Interviewer: The binder covers a stretch of strands and bordering loops on YjbF, the group 4 capsule polysaccharide lipoprotein GfcB from Roseobacteraceae.

The target sequence is: MTGFSKFLTFGLTAAMTLSTAHAGAPQCPTRDALERGRSAYVAYPDGSVVALRLLGDGKVQETTRFDDHVGEFRMVSLGGVFIADEVDLSGERVEESSRITTSYPADLAKRLPLRPEQEFTLVAENSFADGTPPEQELVEVRTGDESEIEIAGCRFRAFPVLLTYRWGDDHFTSMMTHLPGLGLSLELARVDPAAEPEPFAPVLFSLERP

The starting minibinder, 73 residues long, is: LGDVEPIKEGLQLLKDFIDNVGSIETKEELDAYFKETKEKLMALPITMRIALRIKSHIRAAYRQGMADLEAKQ

Predicted starting complex, target first:
Amino acid sequence: MTGFSKFLTFGLTAAMTLSTAHAGAPQCPTRDALERGRSAYVAYPDGSVVALRLLGDGKVQETTRFDDHVGEFRMVSLGGVFIADEVDLSGERVEESSRITTSYPADLAKRLPLRPEQEFTLVAENSFADGTPPEQELVEVRTGDESEIEIAGCRFRAFPVLLTYRWGDDHFTSMMTHLPGLGLSLELARVDPAAEPEPFAPVLFSLERP
Amino acid sequence: LGDVEPIKEGLQLLKDFIDNVGSIETKEELDAYFKETKEKLMALPITMRIALRIKSHIRAAYRQGMADLEAKQ
Repeated sequence: MTGFSKFLTFGLTAAMTLSTAHAGAPQCPTRDALERGRSAYVAYPDGSVVALRLLGDGKVQETTRFDDHVGEFRMVSLGGVFIADEVDLSGERVEESSRITTSYPADLAKRLPLRPEQEFTLVAENSFADGTPPEQELVEVRTGDESEIEIAGCRFRAFPVLLTYRWGDDHFTSMMTHLPGLGLSLELARVDPAAEPEPFAPVLFSLERP
Repeated sequence: LGDVEPIKEGLQLLKDFIDNVGSIETKEELDAYFKETKEKLMALPITMRIALRIKSHIRAAYRQGMADLEAKQ
């Protein structure tokens, strides 16, 4: 007598991907989202919020707001670092007389995107929409070592960019933290050349508007 | 989010500079006032982007004040 065996069919176990963004949780900025035209938002301890948008060709637009009803300005940088255009905004209106345009030597394009462990000097020229004669400034650039950092709960490869601006006897130094994976830079510290940088950590860095 | 009082202090430095620049009688006084105002501004716990934008407006008022003093000889 031949016995009949029935096959038991096992269901396929679906693998679930857990890569989700929830409402109410920070959505860490990604290069892909920025290239699709989304903005990243950084909120600072001084109550300001910066919207960062990639414009293409290594240009970054930064729109800064501080207080709902008081000052707003926009900047465009080259390589996410070198401010080339800046203007005040009043709501949707551009305050054209406030515009400053900065031209850089043609060889800046050969140094972009910035890399770790570089040092060079630029002679830039500021032009003013208010009729002020053009002014030259010297920009001394140093980039440090690349490392992994955490910004408001998000992890990135980053390196510091130290910028010293000089006009006659006047100067100041600023530090930007460049995120080469995003093609933009943030301010994460206050600098004094004679002392250690003081942290100025963002409270938020997200694809979600705060 | 954060505390906007330091930014408001920076804006007050700008307002005070604009209001007072016309009463400065010498280039040396105007230079000293500009330097003092910049030092106060740059010491505030605000982003450098905001500090530099406010500074650009103070410098515009300074340039006008210097031009007005030069016109007086």

How do they meet?

Designer: The binder's third helix lies across hydrophobic and acidic side chains, with its other helices and a connecting loop touching nearby. All structures and binding effects here are model predictions, so experiments might show something different.

Interviewer: The first candidate mutates the binder's third helix with R49H and L52P. Arg49 forms a salt bridge with target Glu62 and packs against Met75, Ile83 and Met176; Leu52 touches target Phe172. What would one anticipate for binding?

Designer: Predicted binding is much weaker than for the starting design, which remains the current lead. No reliable pose emerges. Histidine lacks arginine's reach and proline disrupts helices, so either could be responsible.

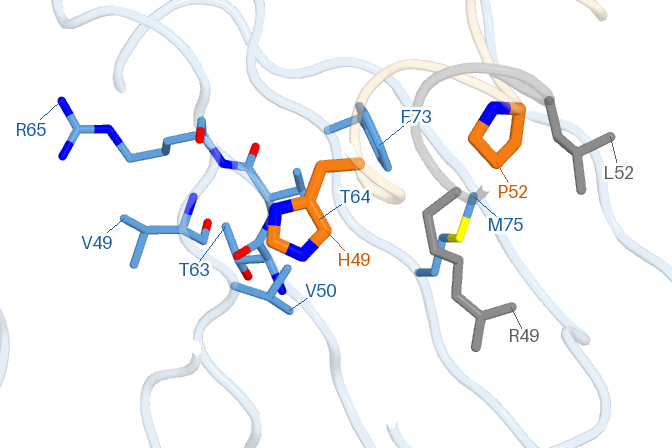
R49H and L52P laid onto the earlier pose near target Thr64, Phe73 and Met75, with old side chains gray, new ones orange and target residues blue. Each close-up shows one of several predicted models, with close polar atoms joined by dashes; the text goes by what most predictions agree on, which may be fewer bonds.

Interviewer: Take G2I with R49I, replacing that same arginine and a glycine that grazes the target around Gly47. Keep or drop?

Designer: Drop it; predicted binding suffers. Ile2 rests on target Gly47, which binder Val4 leaves. Ile49 packs against target Phe73 and Met75 but cannot pair with Glu62, suggesting that hydrophobic contact alone is insufficient there.

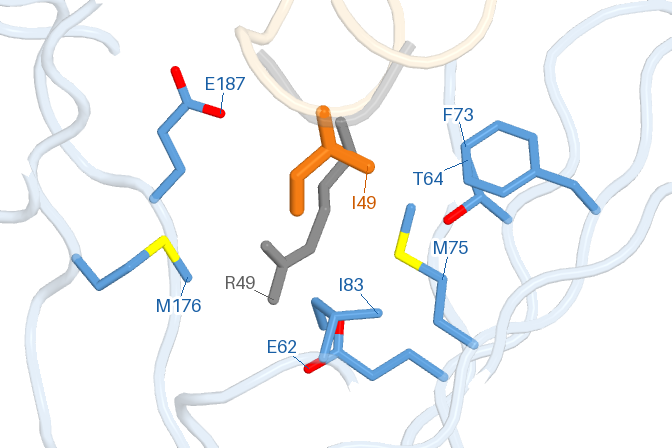
R49I with target Glu62, Phe73, Met75 and Ile83.

Interviewer: L52M and R59K change the leucine on target Phe172 and an arginine paired with target Glu135. How does this stack up against the current lead?

Designer: Roughly level in predicted binding, so the lead stays. Both contacts survive, presumably because methionine is still hydrophobic and lysine still positive.

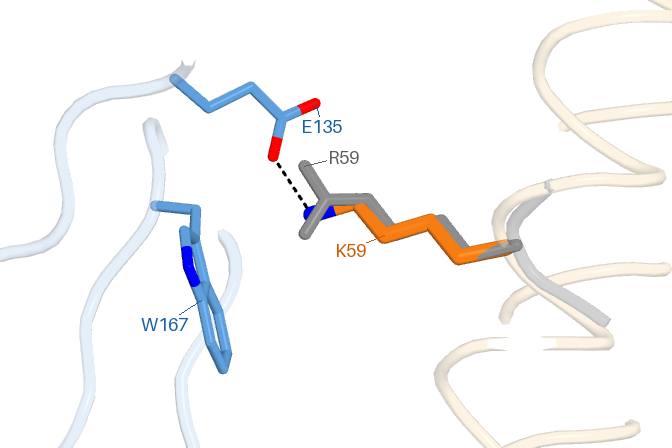
R59K with target Glu135 and Trp167.

Interviewer: Ile46, in the loop before the third helix, leans on target Asp46. Should I46P go into affinity maturation?

Designer: No; it is predicted to undermine binding severely, and the binder finds no dependable placement. Neighboring loop residues make backbone hydrogen bonds to the target, and proline may force a shape that spoils them.

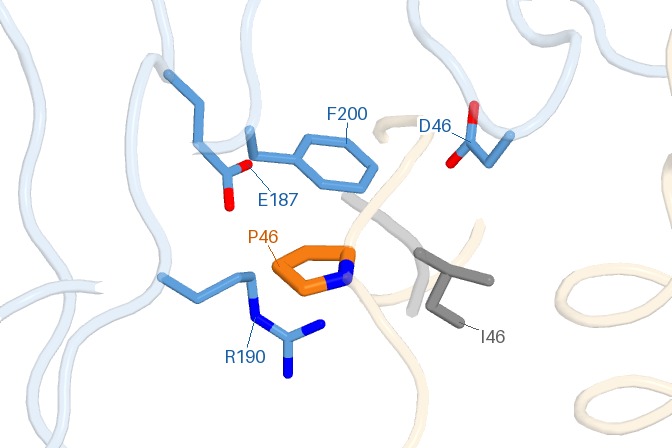
I46P laid onto the earlier pose beside target Asp46, Glu187, Arg190 and Phe200.

Interviewer: Binder Leu1 touches target Pro210, while Ile50 sits against target Thr64, Phe66 and Phe73. With L1N and I50A, would one expect better or poorer binding?

Designer: Far poorer, by prediction. Asn1 has no stable partner, Ala50 retains only target Phe73, and the binder's N-terminal region loses contacts around target Asp46. Alanine probably underfills the aromatic patch, though the two mutations aren't separated.

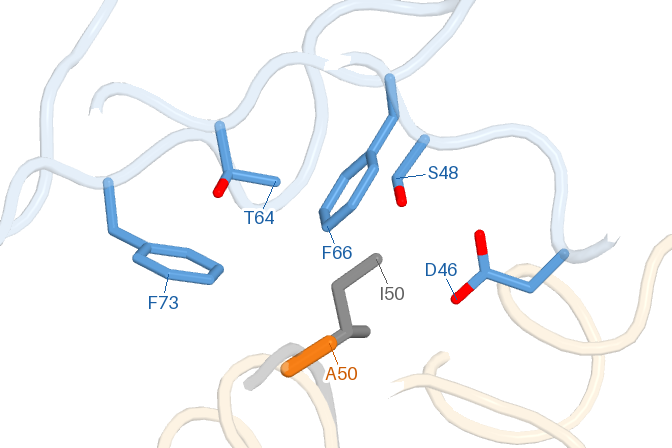
I50A with target Thr64, Phe66 and Phe73.

Interviewer: Now K38R and K55Q. Lys38, in the second helix, pairs with target Asp170; Lys55, in the third, only brushes target Trp167, Asp170 and Phe172. Would you keep them?

Designer: Predicted binding hardly shifts, so they aren't carried forward. Arg38 keeps the salt bridge and hydrogen-bonds to target His171's backbone. Gln55 packs on target Trp167 and hydrogen-bonds to Asp170. Binder Arg63 loses its salt bridge to target Glu135, perhaps offsetting those gains.

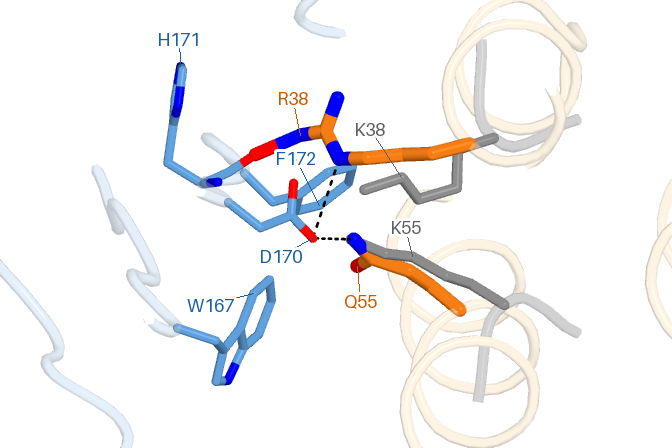
K55Q and K38R with target Trp167, Asp170, His171 and Phe172.

Interviewer: L52Q alone puts a polar side chain in place of the leucine on target Phe172. Where does it stand?

Designer: About even with the current lead in modelled binding, and not adopted. Glutamine still lies against that ring, so the position apparently needn't be strictly hydrophobic.

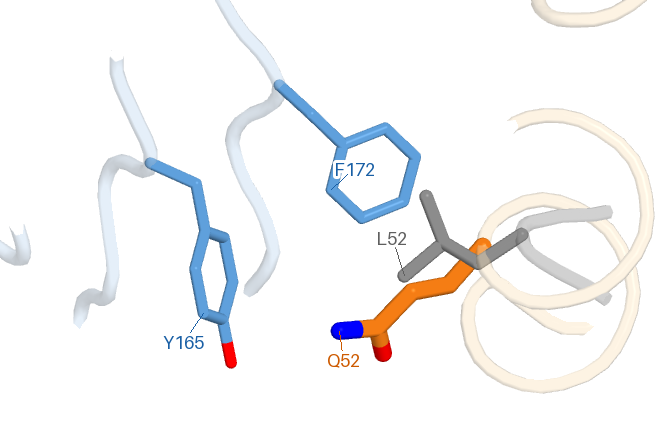
L52Q with target Tyr165 and Phe172.

Interviewer: K8Y and I46Y replace a first-helix lysine paired with target Asp67 and the loop isoleucine on target Asp46. Do they belong in a maturation round?

Designer: No; they are expected to weaken binding. Tyr8 only skims target Asp67, and Tyr46 makes a backbone hydrogen bond to target Arg190 but no longer packs on Asp46. Losing either the charge pair or the packing could explain it.

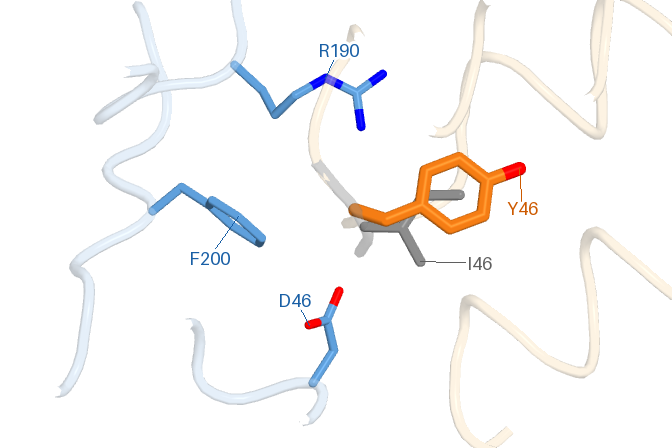
I46Y with target Asp46, Arg190 and Phe200.

Interviewer: K55Y changes the lysine that brushes target Trp167, Asp170 and Phe172. What would one anticipate?

Designer: Better binding is predicted, and this becomes the current lead. Tyr55 packs against target Trp167 and Asp170 and hydrogen-bonds to the aspartate, although binder His57 and Arg63 lose polar contacts. Glutamine makes a similar bond without a net gain, so the broad ring probably matters.

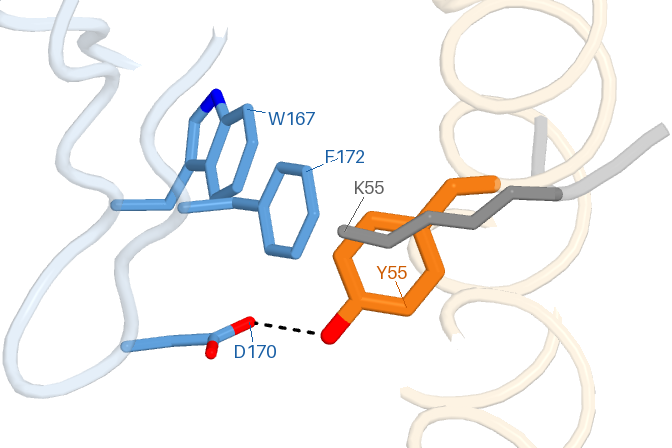
K55Y with target Trp167, Asp170 and Phe172.

Interviewer: From there, Y55K removes that tyrosine, and K38R replaces the lysine now bonding to target Asp170 and His171's backbone. Keep or drop?

Designer: Drop it; predicted binding falls sharply. Lys55 touches target Trp167 without bonding to Asp170, and Arg38 keeps the salt bridge but misses His171. K38R is tolerated in the earlier pairing, so the lost tyrosine is the likelier cause.

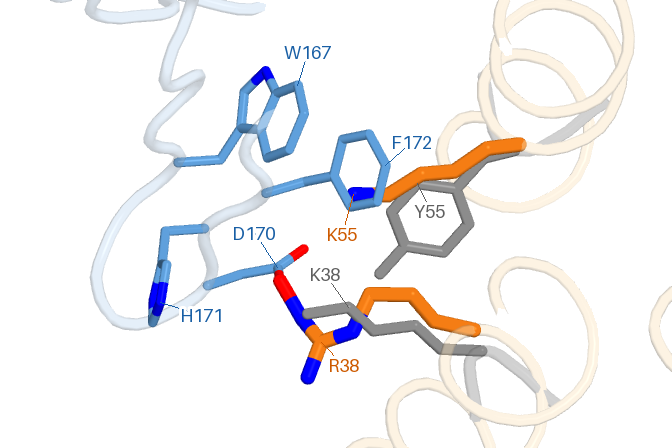
Y55K and K38R with target Trp167, Asp170, His171 and Phe172.

Interviewer: Val4, in the first helix, rests on target Gly47 and Phe66. How does V4T compare with the current lead?

Designer: Roughly level in the prediction, leaving the lead unchanged. Threonine, similar in shape, keeps the Gly47 contact, and the missing Phe66 contact seems to cost little.

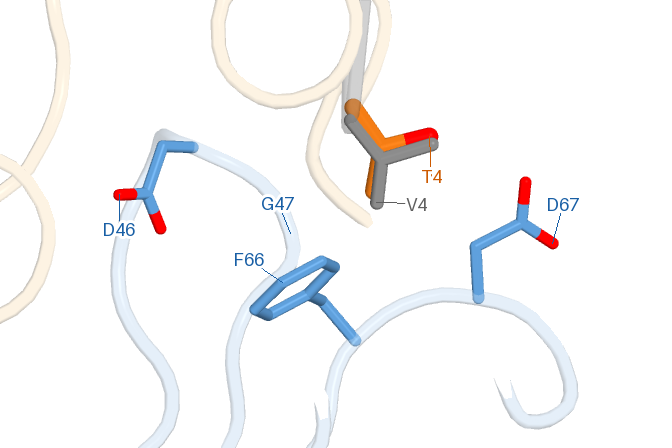
V4T with target Gly47 and Phe66.

Interviewer: Consider R49V with L52I. Arg49 holds target Glu62, the hydrophobic residues around Met75 and now Val81's backbone; Leu52 now touches target Tyr165 and Trp167. Should these go into maturation?

Designer: No; computed binding is weaker. Val49 reaches just target Phe73 and Met75, and Ile52 rests on target Phe172. Position 52 has accepted methionine and glutamine, so I suspect the missing arginine, as with R49I.

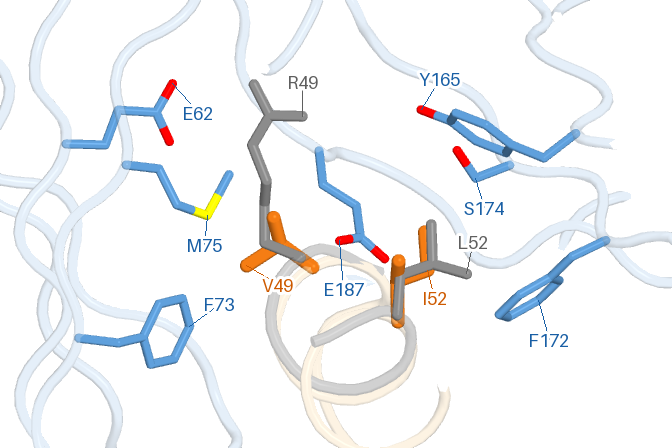
R49V and L52I with target Glu62, Phe73, Met75, Tyr165 and Phe172.

Interviewer: K38E and R59L alter the lysine paired with target Asp170 and the arginine on target Glu135 and Trp167. Is binding expected to rise, fall or hold?

Designer: A large fall is predicted, and the binder adopts a different pose. Glu38 lands on target His69 and Val70, and Leu59 on target Asp46. Reversing one positive charge and removing another probably makes the original acidic site unfavorable.

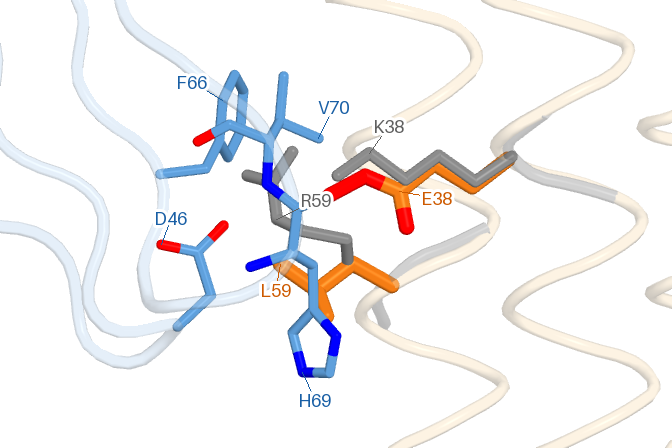
R59L and K38E, with the old binder laid onto the new pose, near target Asp46, Phe66, His69 and Val70.

Interviewer: V4R puts arginine in place of the valine on target Gly47 and Phe66. Would you keep it?

Designer: Either would do, since predicted binding barely moves; valine stays. Arg4 only grazes target Asp46, Gly47 and Asp67, while binder Leu11 picks up target Val70. This position seems permissive.

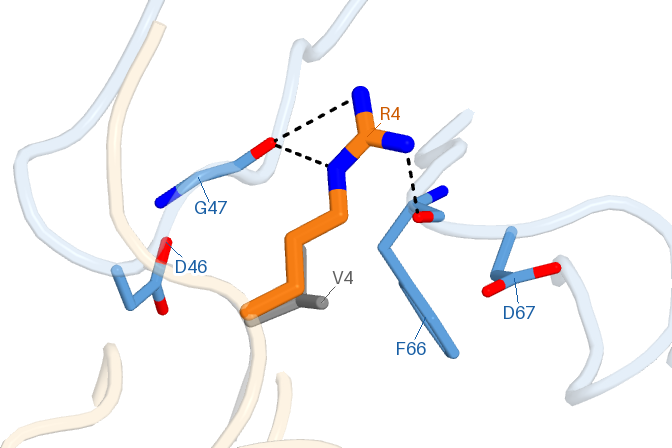
V4R with target Asp46, Gly47, Phe66 and Asp67.

Interviewer: The binder's loop residue Pro45 hardly touches target Asp46, Arg190 and Phe200. How does P45Y stack up?

Designer: About level in predicted binding, so it isn't retained. Tyr45 packs against target Arg190, Glu198 and Phe200 and hydrogen-bonds to Pro199's backbone. The contacts don't explain why this brings no gain.

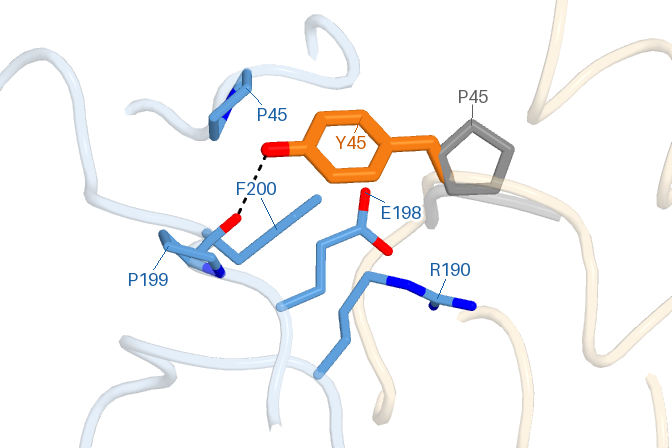
P45Y with target Arg190, Glu198, Pro199 and Phe200.

Interviewer: P45L changes that lightly engaged proline and comes with R53P. Arg53, in the third helix, packs on target Phe73, Met75 and Val87, forms salt bridges with Glu86 and Asp88, and hydrogen-bonds to Ser98. Are these for maturation?

Designer: No; they are predicted to reduce binding. Leu45 remains marginal, while Pro53 keeps target Phe73 and Met75 but none of the polar network. That loss, with possible helix strain, is the likelier cause.

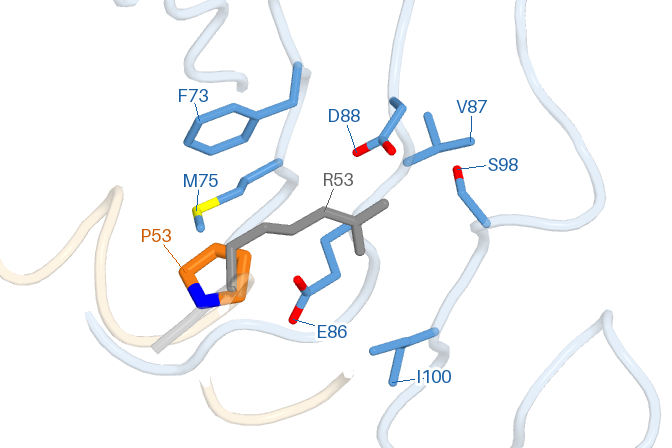
R53P with target Phe73, Met75, Glu86, Asp88 and Ser98.

Interviewer: Leu44, in the same binder loop as Pro45, hydrogen-bonds through its backbone to target Arg190. What would one anticipate from L44Q?

Designer: Comparable binding is expected, and the lead stands. Gln44 makes the same bond, which presumably depends little on the side chain.

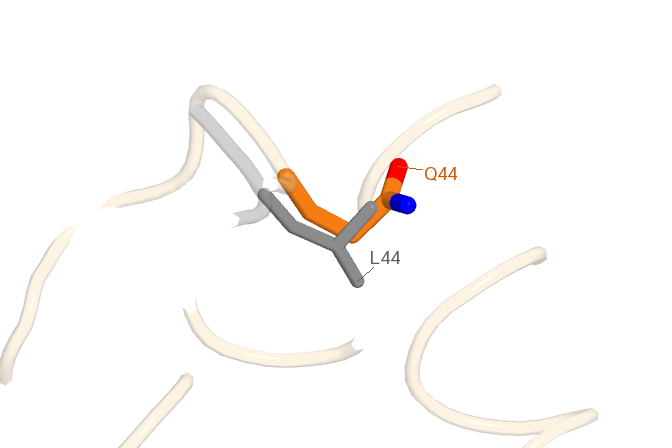
L44Q, with no target residue close enough to be drawn.

Interviewer: V4T comes paired with S56K. Val4 rests on target Gly47 and Phe66, and Ser56, in the third helix, barely reaches target Ile100 and Phe128. Keep or drop?

Designer: Keep it; predicted binding improves, making this the current lead. Thr4 preserves the valine's contacts. Lys56 forms salt bridges with target Glu86 and Glu137 and packs on Ile100. V4T alone makes little difference, so the lysine probably supplies the gain by reaching acids that serine cannot.

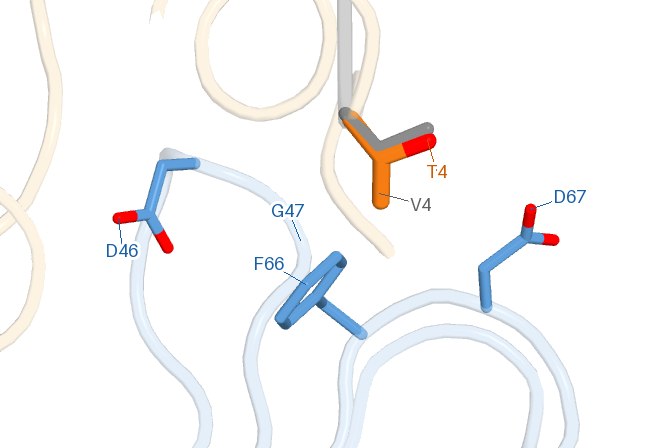
V4T with target Asp46, Gly47, Phe66 and Asp67.

Interviewer: Which design is best overall?

Designer: That one, carrying V4T, K55Y and S56K. It is predicted to bind far better than the starting design, with a confidently modelled interface.

Its sequence is: LGDTEPIKEGLQLLKDFIDNVGSIETKEELDAYFKETKEKLMALPITMRIALRIYKHIRAAYRQGMADLEAKQ

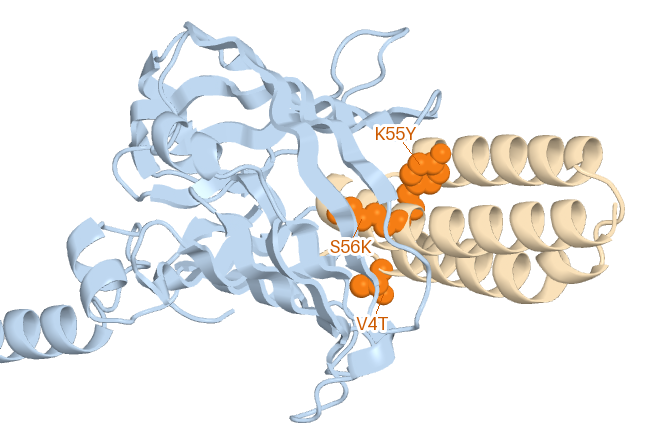
The whole final complex, with the target pale blue, the binder pale orange and the side chains changed by V4T, K55Y and S56K as orange spheres.

Interviewer: What does this target want from a binder?

Designer: The predictions favor a third helix with long, positive side chains that can cross hydrophobic surface and reach acids. Binder Arg49 serves target Glu62, Arg53 serves Glu86 and Asp88, and Lys56 serves Glu86 and Glu137. They also favor positive charge at binder positions 38 and 59, facing target Asp170 and Glu135, and perhaps at 8, facing Asp67. Binder position 50 seems to need a substantial hydrophobic side chain against target Phe73, and 55 a tyrosine that packs on Trp167 while bonding to Asp170.

Binder positions 4, 44, 45 and 52 tolerate some variety, but extra contacts alone don't ensure a predicted gain. Many losses come from paired mutations, so individual blame is tentative. Even so, the predictions argue against shortening the arginines at 49 and 53, shrinking Ile50, stripping positive charge from the acidic site, and putting proline at position 46 or within the third helix.